Side-chain swaps in a minibinder for a Wolbachia pyrophosphatase

How does a small protein cover a surface that mixes a strand edge, nonpolar side chains and charges of both signs, when every polar group it buries must give up water? That is the problem at this site on dTTP/UTP pyrophosphatase from Wolbachia sp. subsp. Drosophila simulans. All structures here, and whether each swap raises or lowers binding, are computed predictions with no measurement behind them.

Target sequence: MTERSLNNLILASSSKRRIALLKQINIEPGLILPADIDEAPLKKELPKDYSIRMAKSKAEKIQSSNPNYFVLGVDTVVACGRRILLKAENVEQAEKCIRLLSGRRHRVYTSVCLLTPDQSKQHIRTVVTIVKFKRLSEQEIKYYLASEEWKNRAGGCNIQGLAGVFVLFLRGSYSSVIGLPLHETYCLLSNYFNFNLY

Starting binder, 82 residues: GPPIKLLLEIDKQMTLRLWLVFADNEEEFKAQAIADVPLDATDEEIAAEVRRMGQRFKKHFPQITEEMIEKAIAEGLKKFHQ

Structure prediction before any mutation:
């Protein structure tokens, strides 16, 4: 058999990184749909709570039209203390974020929410990773901003690319920082799907 | 928003990938459906499965038409047999 019964699994994200991470462990959801929800943080919302609410809301939105599917919702949040660093939409926002993170530790929260059919069960896992950047020179900042690797990344951070040179210390899950905690996601899915990998 | 279209990719393991992409930038996609067919599946069996995948997309993206689905099938099969 070439396909596991993942035809019943929807990934509620159009993120190429998350698709690639799942494929790295031989998981291909039968359907990939964007959730298109309001992603504005609530007033005074803490980063961890925001990541959980977003992952849940994405999964719920997609399952509302797909009640007989397992739905995996995911959200990745970069935070400096209590400050949520949203996706950088332009170079000015990316610069503000990277300068804020320069020489500091920050936290990356990735929350995964698995909804079973008919929302009969909800499983949530949040992975927190601490990342420390070196103090960045003006030349390093300029070079990174010119690369455009900051686009569509929470806080403008793309440690798979050039920003990997900035990382002095990482405690947690690398895959979680990229967009999907592979261990936790695999464990959740293993409760419901039989993978031929092991 | 930008016009959309469907692209069918068939790999040598007979995994069917139906992509909903932007017509002016096929590297940017909105959605994807995946299905497997037997290694010995006929063109009609492939077409039948892609039609099922397309109906799932129509549920979520009502601007998708039967014509778009049939065009994706024809183009994907043509490319597969080259």
């Amino acid at each position: 058999m070439t396909e596991r019964s993942l035809n019943n699994l929807i990934l509620a994200s159009s993120s190429k990184r998350r698709i690639a991470l799942l494929k790295q462990i031989n998981i291909e959801p039968g359907l990939i749909l964007p959730a298109d929800i309001d992603e504005a943080p609530l007033k005074k919302e803490l980063p961890k709570d925001y990541s959980i609410r977003m992952a849940k809301s994405k999964a719920e939105k997609i399952q509302s039209s797909n009640p007989n599917y397992f739905v995996l919702g995911v959200d990745t949040v970069v935070a400096c203390g209590r400050r949520i660093l949203l996706k950088a939409e332009n170079v000015e926002q990316a610069e503000k974020c990277i300068r804020l993170l320069s020489g500091r530790r920050h936290r990356v929260y990735t929350s995964v929410c698995l909804l079973t059919p008919d929302q009969s069960k909800q499983h949530i896992r949040t992975v927190v990773t601490i990342v420390k950047f070196k103090r960045l020179s003006e030349q390093e900042i300029k070079y990174y901003l010119a690369s455009e690797e900051w686009k569509n990344r929470a806080g403008g951070c793309n440690i798979q690319g050039l920003a990997g040179v900035f990382v002095l210390f990482l405690r947690g899950s690398y895959s979680s920082v990229i967009g999907l905690p592979l261990h936790e996601t695999y464990c959740l899915l293993s409760n419901y799907f039989n993978f031929n990998l092991y | 928003g930008p016009p959309i279209k469907l692209l069918l990719e068939i790999d040598k393991q007979m995994t069917l990938r139906l992509w909903l992409v932007f017509a002016d930038n096929e590297e940017e996609f909105k959605a994807q459906a995946i299905a497997d067919v037997p290694l010995d599946a006929t063109d009609e069996e492939i077409a039948a499965e892609v039609r099922r995948m397309g109906q799932r997309f129509k549920k979520h993206f009502p601007q998708i038409t039967e014509e778009m689905i049939e065009k994706a099938i024809a183009e994907g099969l043509k490319k597969f047999h080259q």

Every swap is in the binder. Each design is made from, and compared with, the parent sequence, meaning the best one so far.

1. What follows from W to R at position 19 together with I to S at position 34? W19, in strand 2, has no steady target contact. I34, in strand 3, rests against target E28 and shares a backbone hydrogen bond with target G30. Result: Predicted binding is about the same, and the parent sequence stays. R19 forms a salt bridge with target E28 but nears the positive target K23, while S34 adds hydrogen bonds to target E28 and the P29 backbone. The swaps may each be neutral, or may cancel.

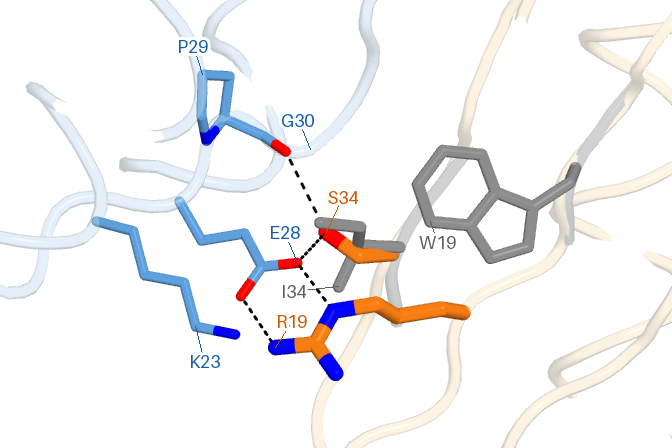
W to R at position 19 and I to S at position 34 near target K23, E28, P29 and G30, with old side chains gray, new ones orange and target residues blue. These views use one predicted model apiece and draw its polar contacts as dashes; a bond that most other predictions lack is treated as absent in the text.

2. How does Q to W at position 32 fare? Q32, in strand 3, lies against target I32, and their backbones hydrogen-bond. Result: The swap is predicted to weaken binding. No reliable pose emerges, so new contacts cannot be described. A bulky, rigid indole may fit poorly where the strands meet.

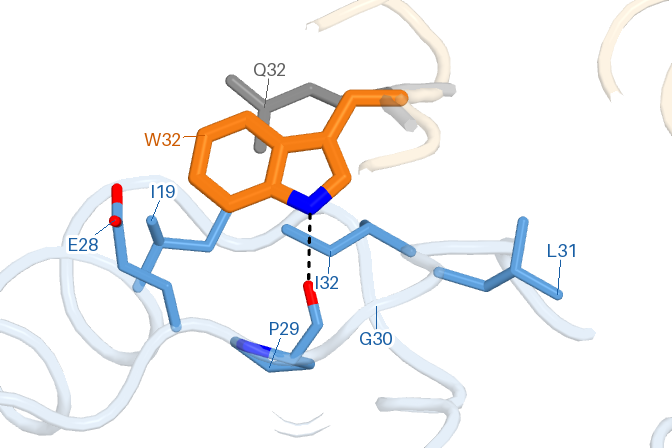
Q to W at position 32, with target I19 and E28 through I32.

3. What does reversing a charge, D to K at position 24, do? This loop residue makes no lasting contact with the target. Result: Predicted binding is essentially unchanged, and the swap is not kept. K24 finds no partner either, which probably explains why its charge matters little.

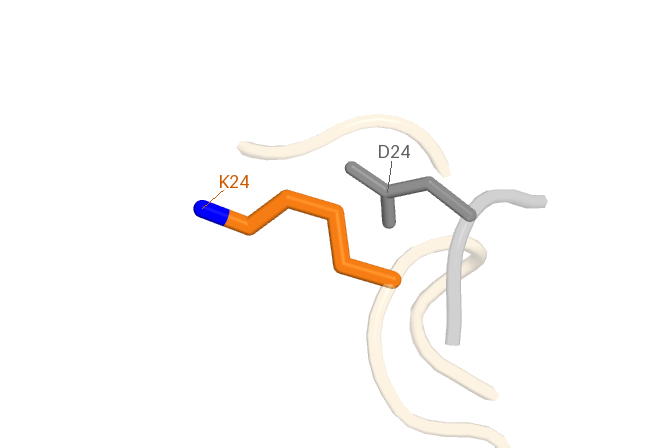
D to K at position 24, with no target residue near enough to draw.

4. What about W to R at position 19 with E to D at position 28? Neither W19 nor the binder's own E28, in a loop, touches the target steadily. Result: Predicted binding is stronger, and both swaps enter the parent sequence. R19 bridges to target E28 and lies near target K23, while binder R17 loses its own like-charge approach to that lysine. D28 has no steady contact. The added salt bridge is a plausible cause, but neither swap is tested alone.

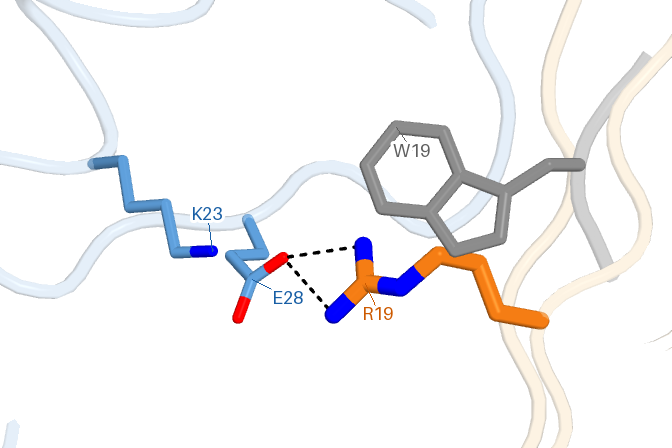
W to R at position 19 beside target K23 and E28, with the old binder overlaid on the new pose.

5. What does I to S at position 34 do by itself? I34 still leans on target E28 and pairs with the target G30 backbone. Result: Predicted binding is weaker. S34 keeps those contacts and hydrogen-bonds to target E28, but binder H60 and F61 lose touch with target P34. An exposed hydrogen bond may not repay the loss of isoleucine's bulk and preference for strands. This cost could have masked a gain in design 1.

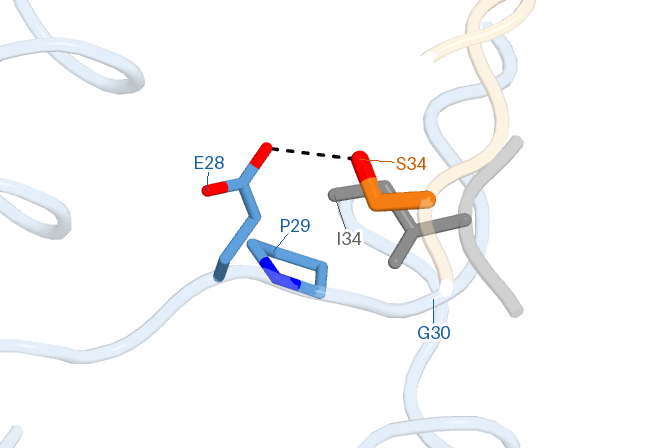
I to S at position 34, with target E28, P29 and G30.

6. Does F to T at position 29 change predicted binding? F29 reaches from a loop to target S14, I19 and I32. Result: It is predicted to weaken binding. T29 only grazes target S14 and K16, and is probably too small to cover the surface under the ring.

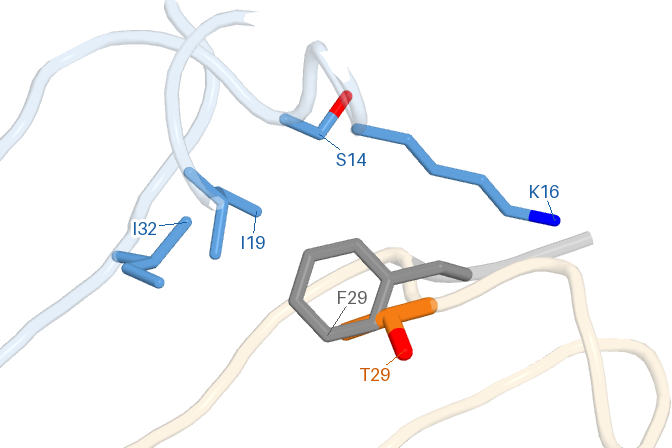
F to T at position 29, with target S14, K16, I19 and I32.

7. What is the effect of K to S at position 30? In the parent sequence, this strand 3 lysine just brushes target S14, I32 and P34. Result: Predicted binding is weaker. S30 brushes the same residues and target L33, so its own contacts explain little. The cost may be indirect, since binder F29 leaves target S14 and binder H60 loses its hydrogen bond to the target P34 backbone.

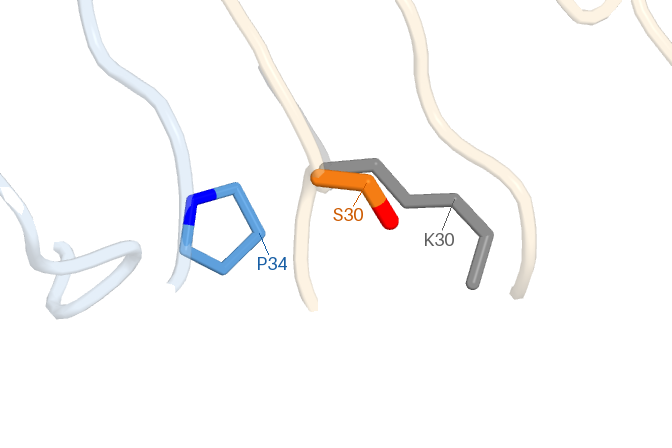
K to S at position 30, with target P34.

8. How does A to L at position 33 turn out? A33, in strand 3, makes only light contact with target G30 and L31. Result: Predicted binding is far weaker. The new leucine presses against target L31, but binder H60 and F61 lose their contacts with target P34, and binder E9 nears the like-charged target E28. The extra bulk probably shifts the binder out of its fit.

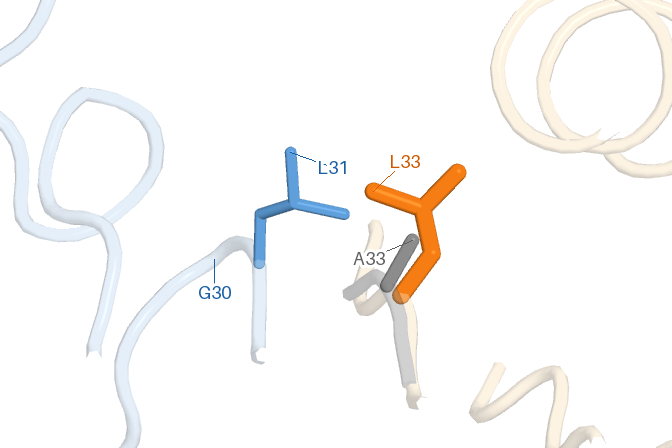
A to L at position 33, with target G30 and L31.

9. What happens with F to L at position 57? F57, in helix 1, now only skims target L31. Result: This swap is predicted to strengthen binding and joins the parent sequence. L57 lightly touches target L31 and L33, while binder R56 loses a hydrogen bond to target Y69. These contacts do not explain the gain, though a smaller side chain may let the helix settle better.

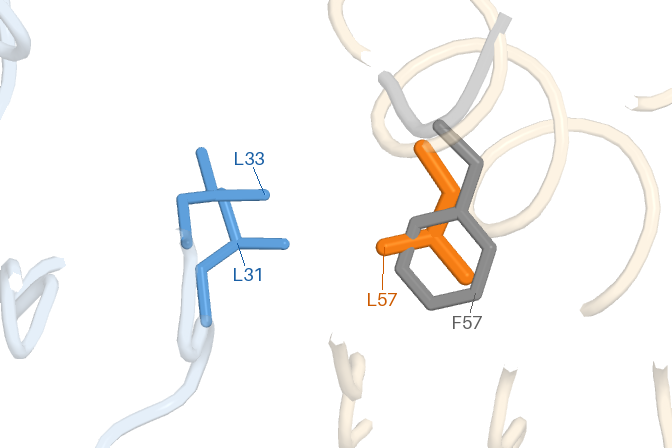
F to L at position 57, with target L31 and L33.

10. What comes of D to Y at position 36? D36, in strand 3, has no regular partner on the target. Result: Predicted binding is weaker. Y36 lies against target R4, S5 and E28 and hydrogen-bonds to that arginine and glutamate, but binder R19 loses its salt bridge to target E28. The tyrosine may displace a more valuable interaction than it supplies.

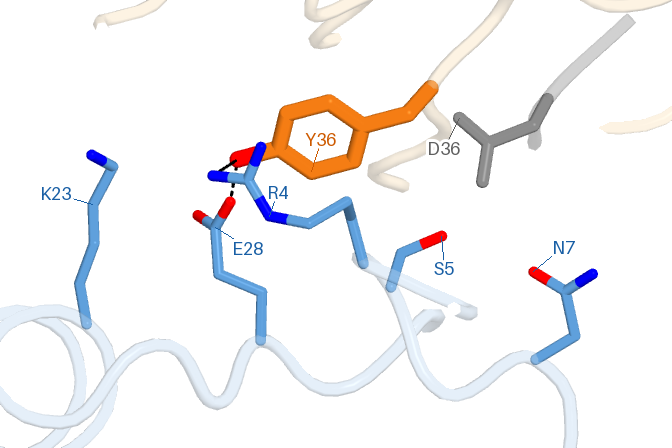
D to Y at position 36, with target R4, S5, N7, K23 and E28.

11. How does H to T at position 60 compare? H60, in helix 1, sits against target L33 and hydrogen-bonds to target N66. Result: The swap is predicted to weaken binding. T60 scarcely reaches target L33 and lacks the hydrogen bond, suggesting that threonine is too short for either job.

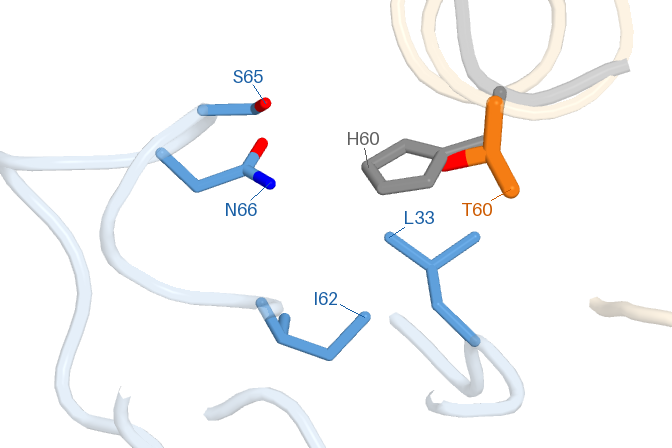
H to T at position 60, with target L33, I62, S65 and N66.

12. What does Q to M at position 32 do? Q32 still meets target I32 through packing and backbone pairing. Result: Predicted binding is slightly stronger, and M32 is carried forward. The backbone bond remains, although the packing does not. Elsewhere, binder D28 gains a salt bridge to target K16, binder F29 rests on that lysine, and binder R17 settles against target E28. Unlike tryptophan, slender methionine may leave its neighbors room to adjust.

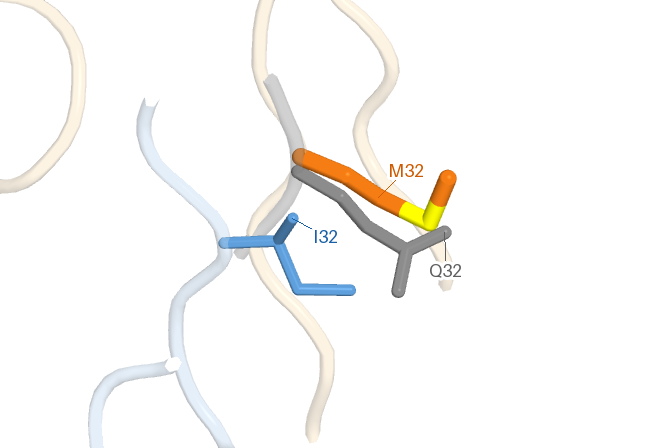
Q to M at position 32, with target I32.

13. Does adding a hydroxyl, F to Y at position 29, matter? F29 now covers target S14, K16, I19 and I32. Result: Predicted binding holds about level, so F29 stays. Y29 packs only against target K16, and binder D28 loses its salt bridge, while binder Q13 and D36 gain contacts near the start of the target chain. Set beside threonine, this suggests that a large ring matters more than its exact contacts.

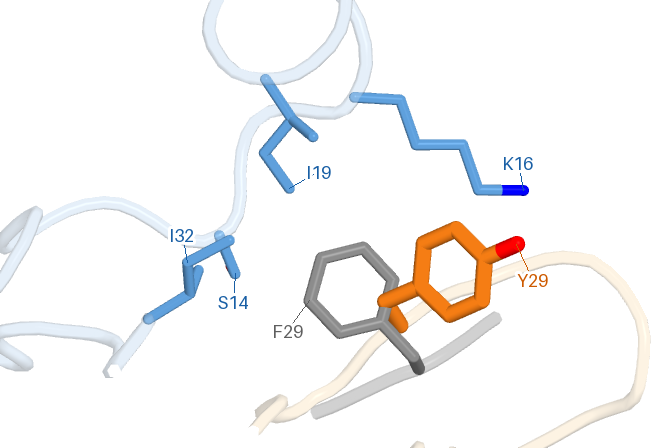
F to Y at position 29, with target S14, K16, I19 and I32.

14. With M32 and L57 present, how does I to S at position 34 fare? I34 retains its packing on target E28 and its backbone bond to target G30. Result: Predicted binding is again weaker. S34 adds hydrogen bonds to target E28 and the P29 backbone, but binder E27, D28 and F29 all release target K16. The added polar bonds seem a poor exchange for isoleucine's shape.

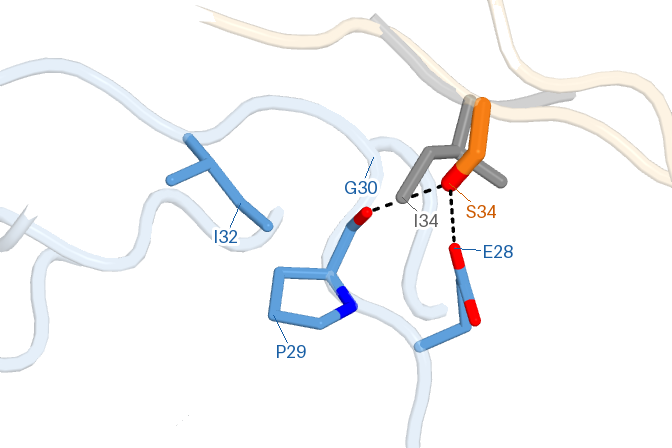
I to S at position 34, with target E28, P29, G30 and I32.

15. What about I to Q at position 34 with K to N at position 59? I34 contacts target E28 and G30, and K59, in helix 1, hydrogen-bonds to the target S65 backbone. Result: The pair is predicted to weaken binding greatly. Q34 keeps the backbone pairing and bonds to the target P29 backbone, but no longer rests on target E28. N59 has no steady contact. Either loss could contribute, and their shares cannot be separated.

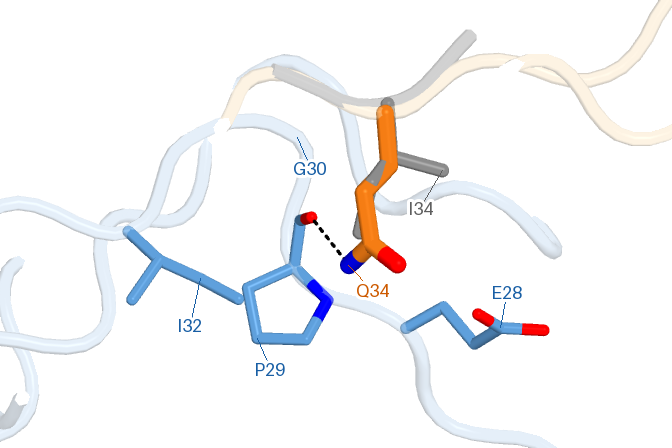
I to Q at position 34, with target E28, P29, G30 and I32.

16. What follows from H to L at position 60? H60 contacts target L33 and hydrogen-bonds to target N66. Result: Predicted binding is weaker. L60 preserves the packing but cannot make the hydrogen bond. Threonine also loses that bond, so histidine's polar ring probably offers something that packing alone does not.

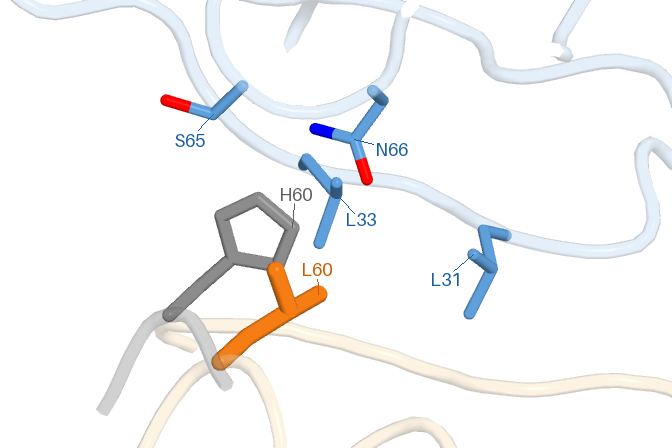
H to L at position 60, with target L31, L33, S65 and N66.

The best overall is design 12, which carries W to R at position 19, E to D at position 28, Q to M at position 32 and F to L at position 57. Its predicted binding is far stronger than that of the starting binder, and its interface is modelled with moderate confidence.

Final binder: GPPIKLLLEIDKQMTLRLRLVFADNEEDFKAMAIADVPLDATDEEIAAEVRRMGQRLKKHFPQITEEMIEKAIAEGLKKFHQ

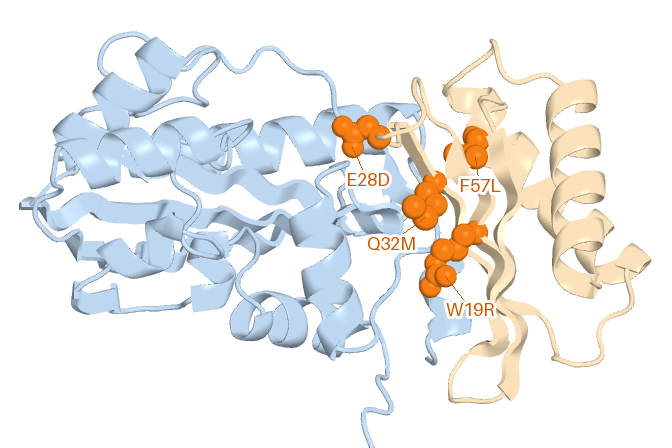
The final complex, with the target pale blue, the binder pale orange and side chains that differ from the start as orange spheres.

For this target, the predictions favor a binder strand whose positions 32 and 34 pair with the backbone of target I32 and G30. Along that strand they prefer lysine over serine at 30, a flexible chain such as methionine at 32, small alanine at 33 and nonpolar, branched isoleucine at 34. Around it, they favor an aromatic ring at 29, leucine over phenylalanine at 57, and histidine at 60 to reach both target L33 and N66. The best design also sets R17 and R19 against target E28, D28 against target K16, and K59 against the target S65 backbone, though their separate contributions are untested.

The predictions disfavor tryptophan at 32, added bulk at 33, tyrosine at 36, small polar residues at 29 or 34, and swaps that remove the hydrogen bond at 60. Several of these add local contacts while others vanish, so a swap is best judged across the whole modelled interface.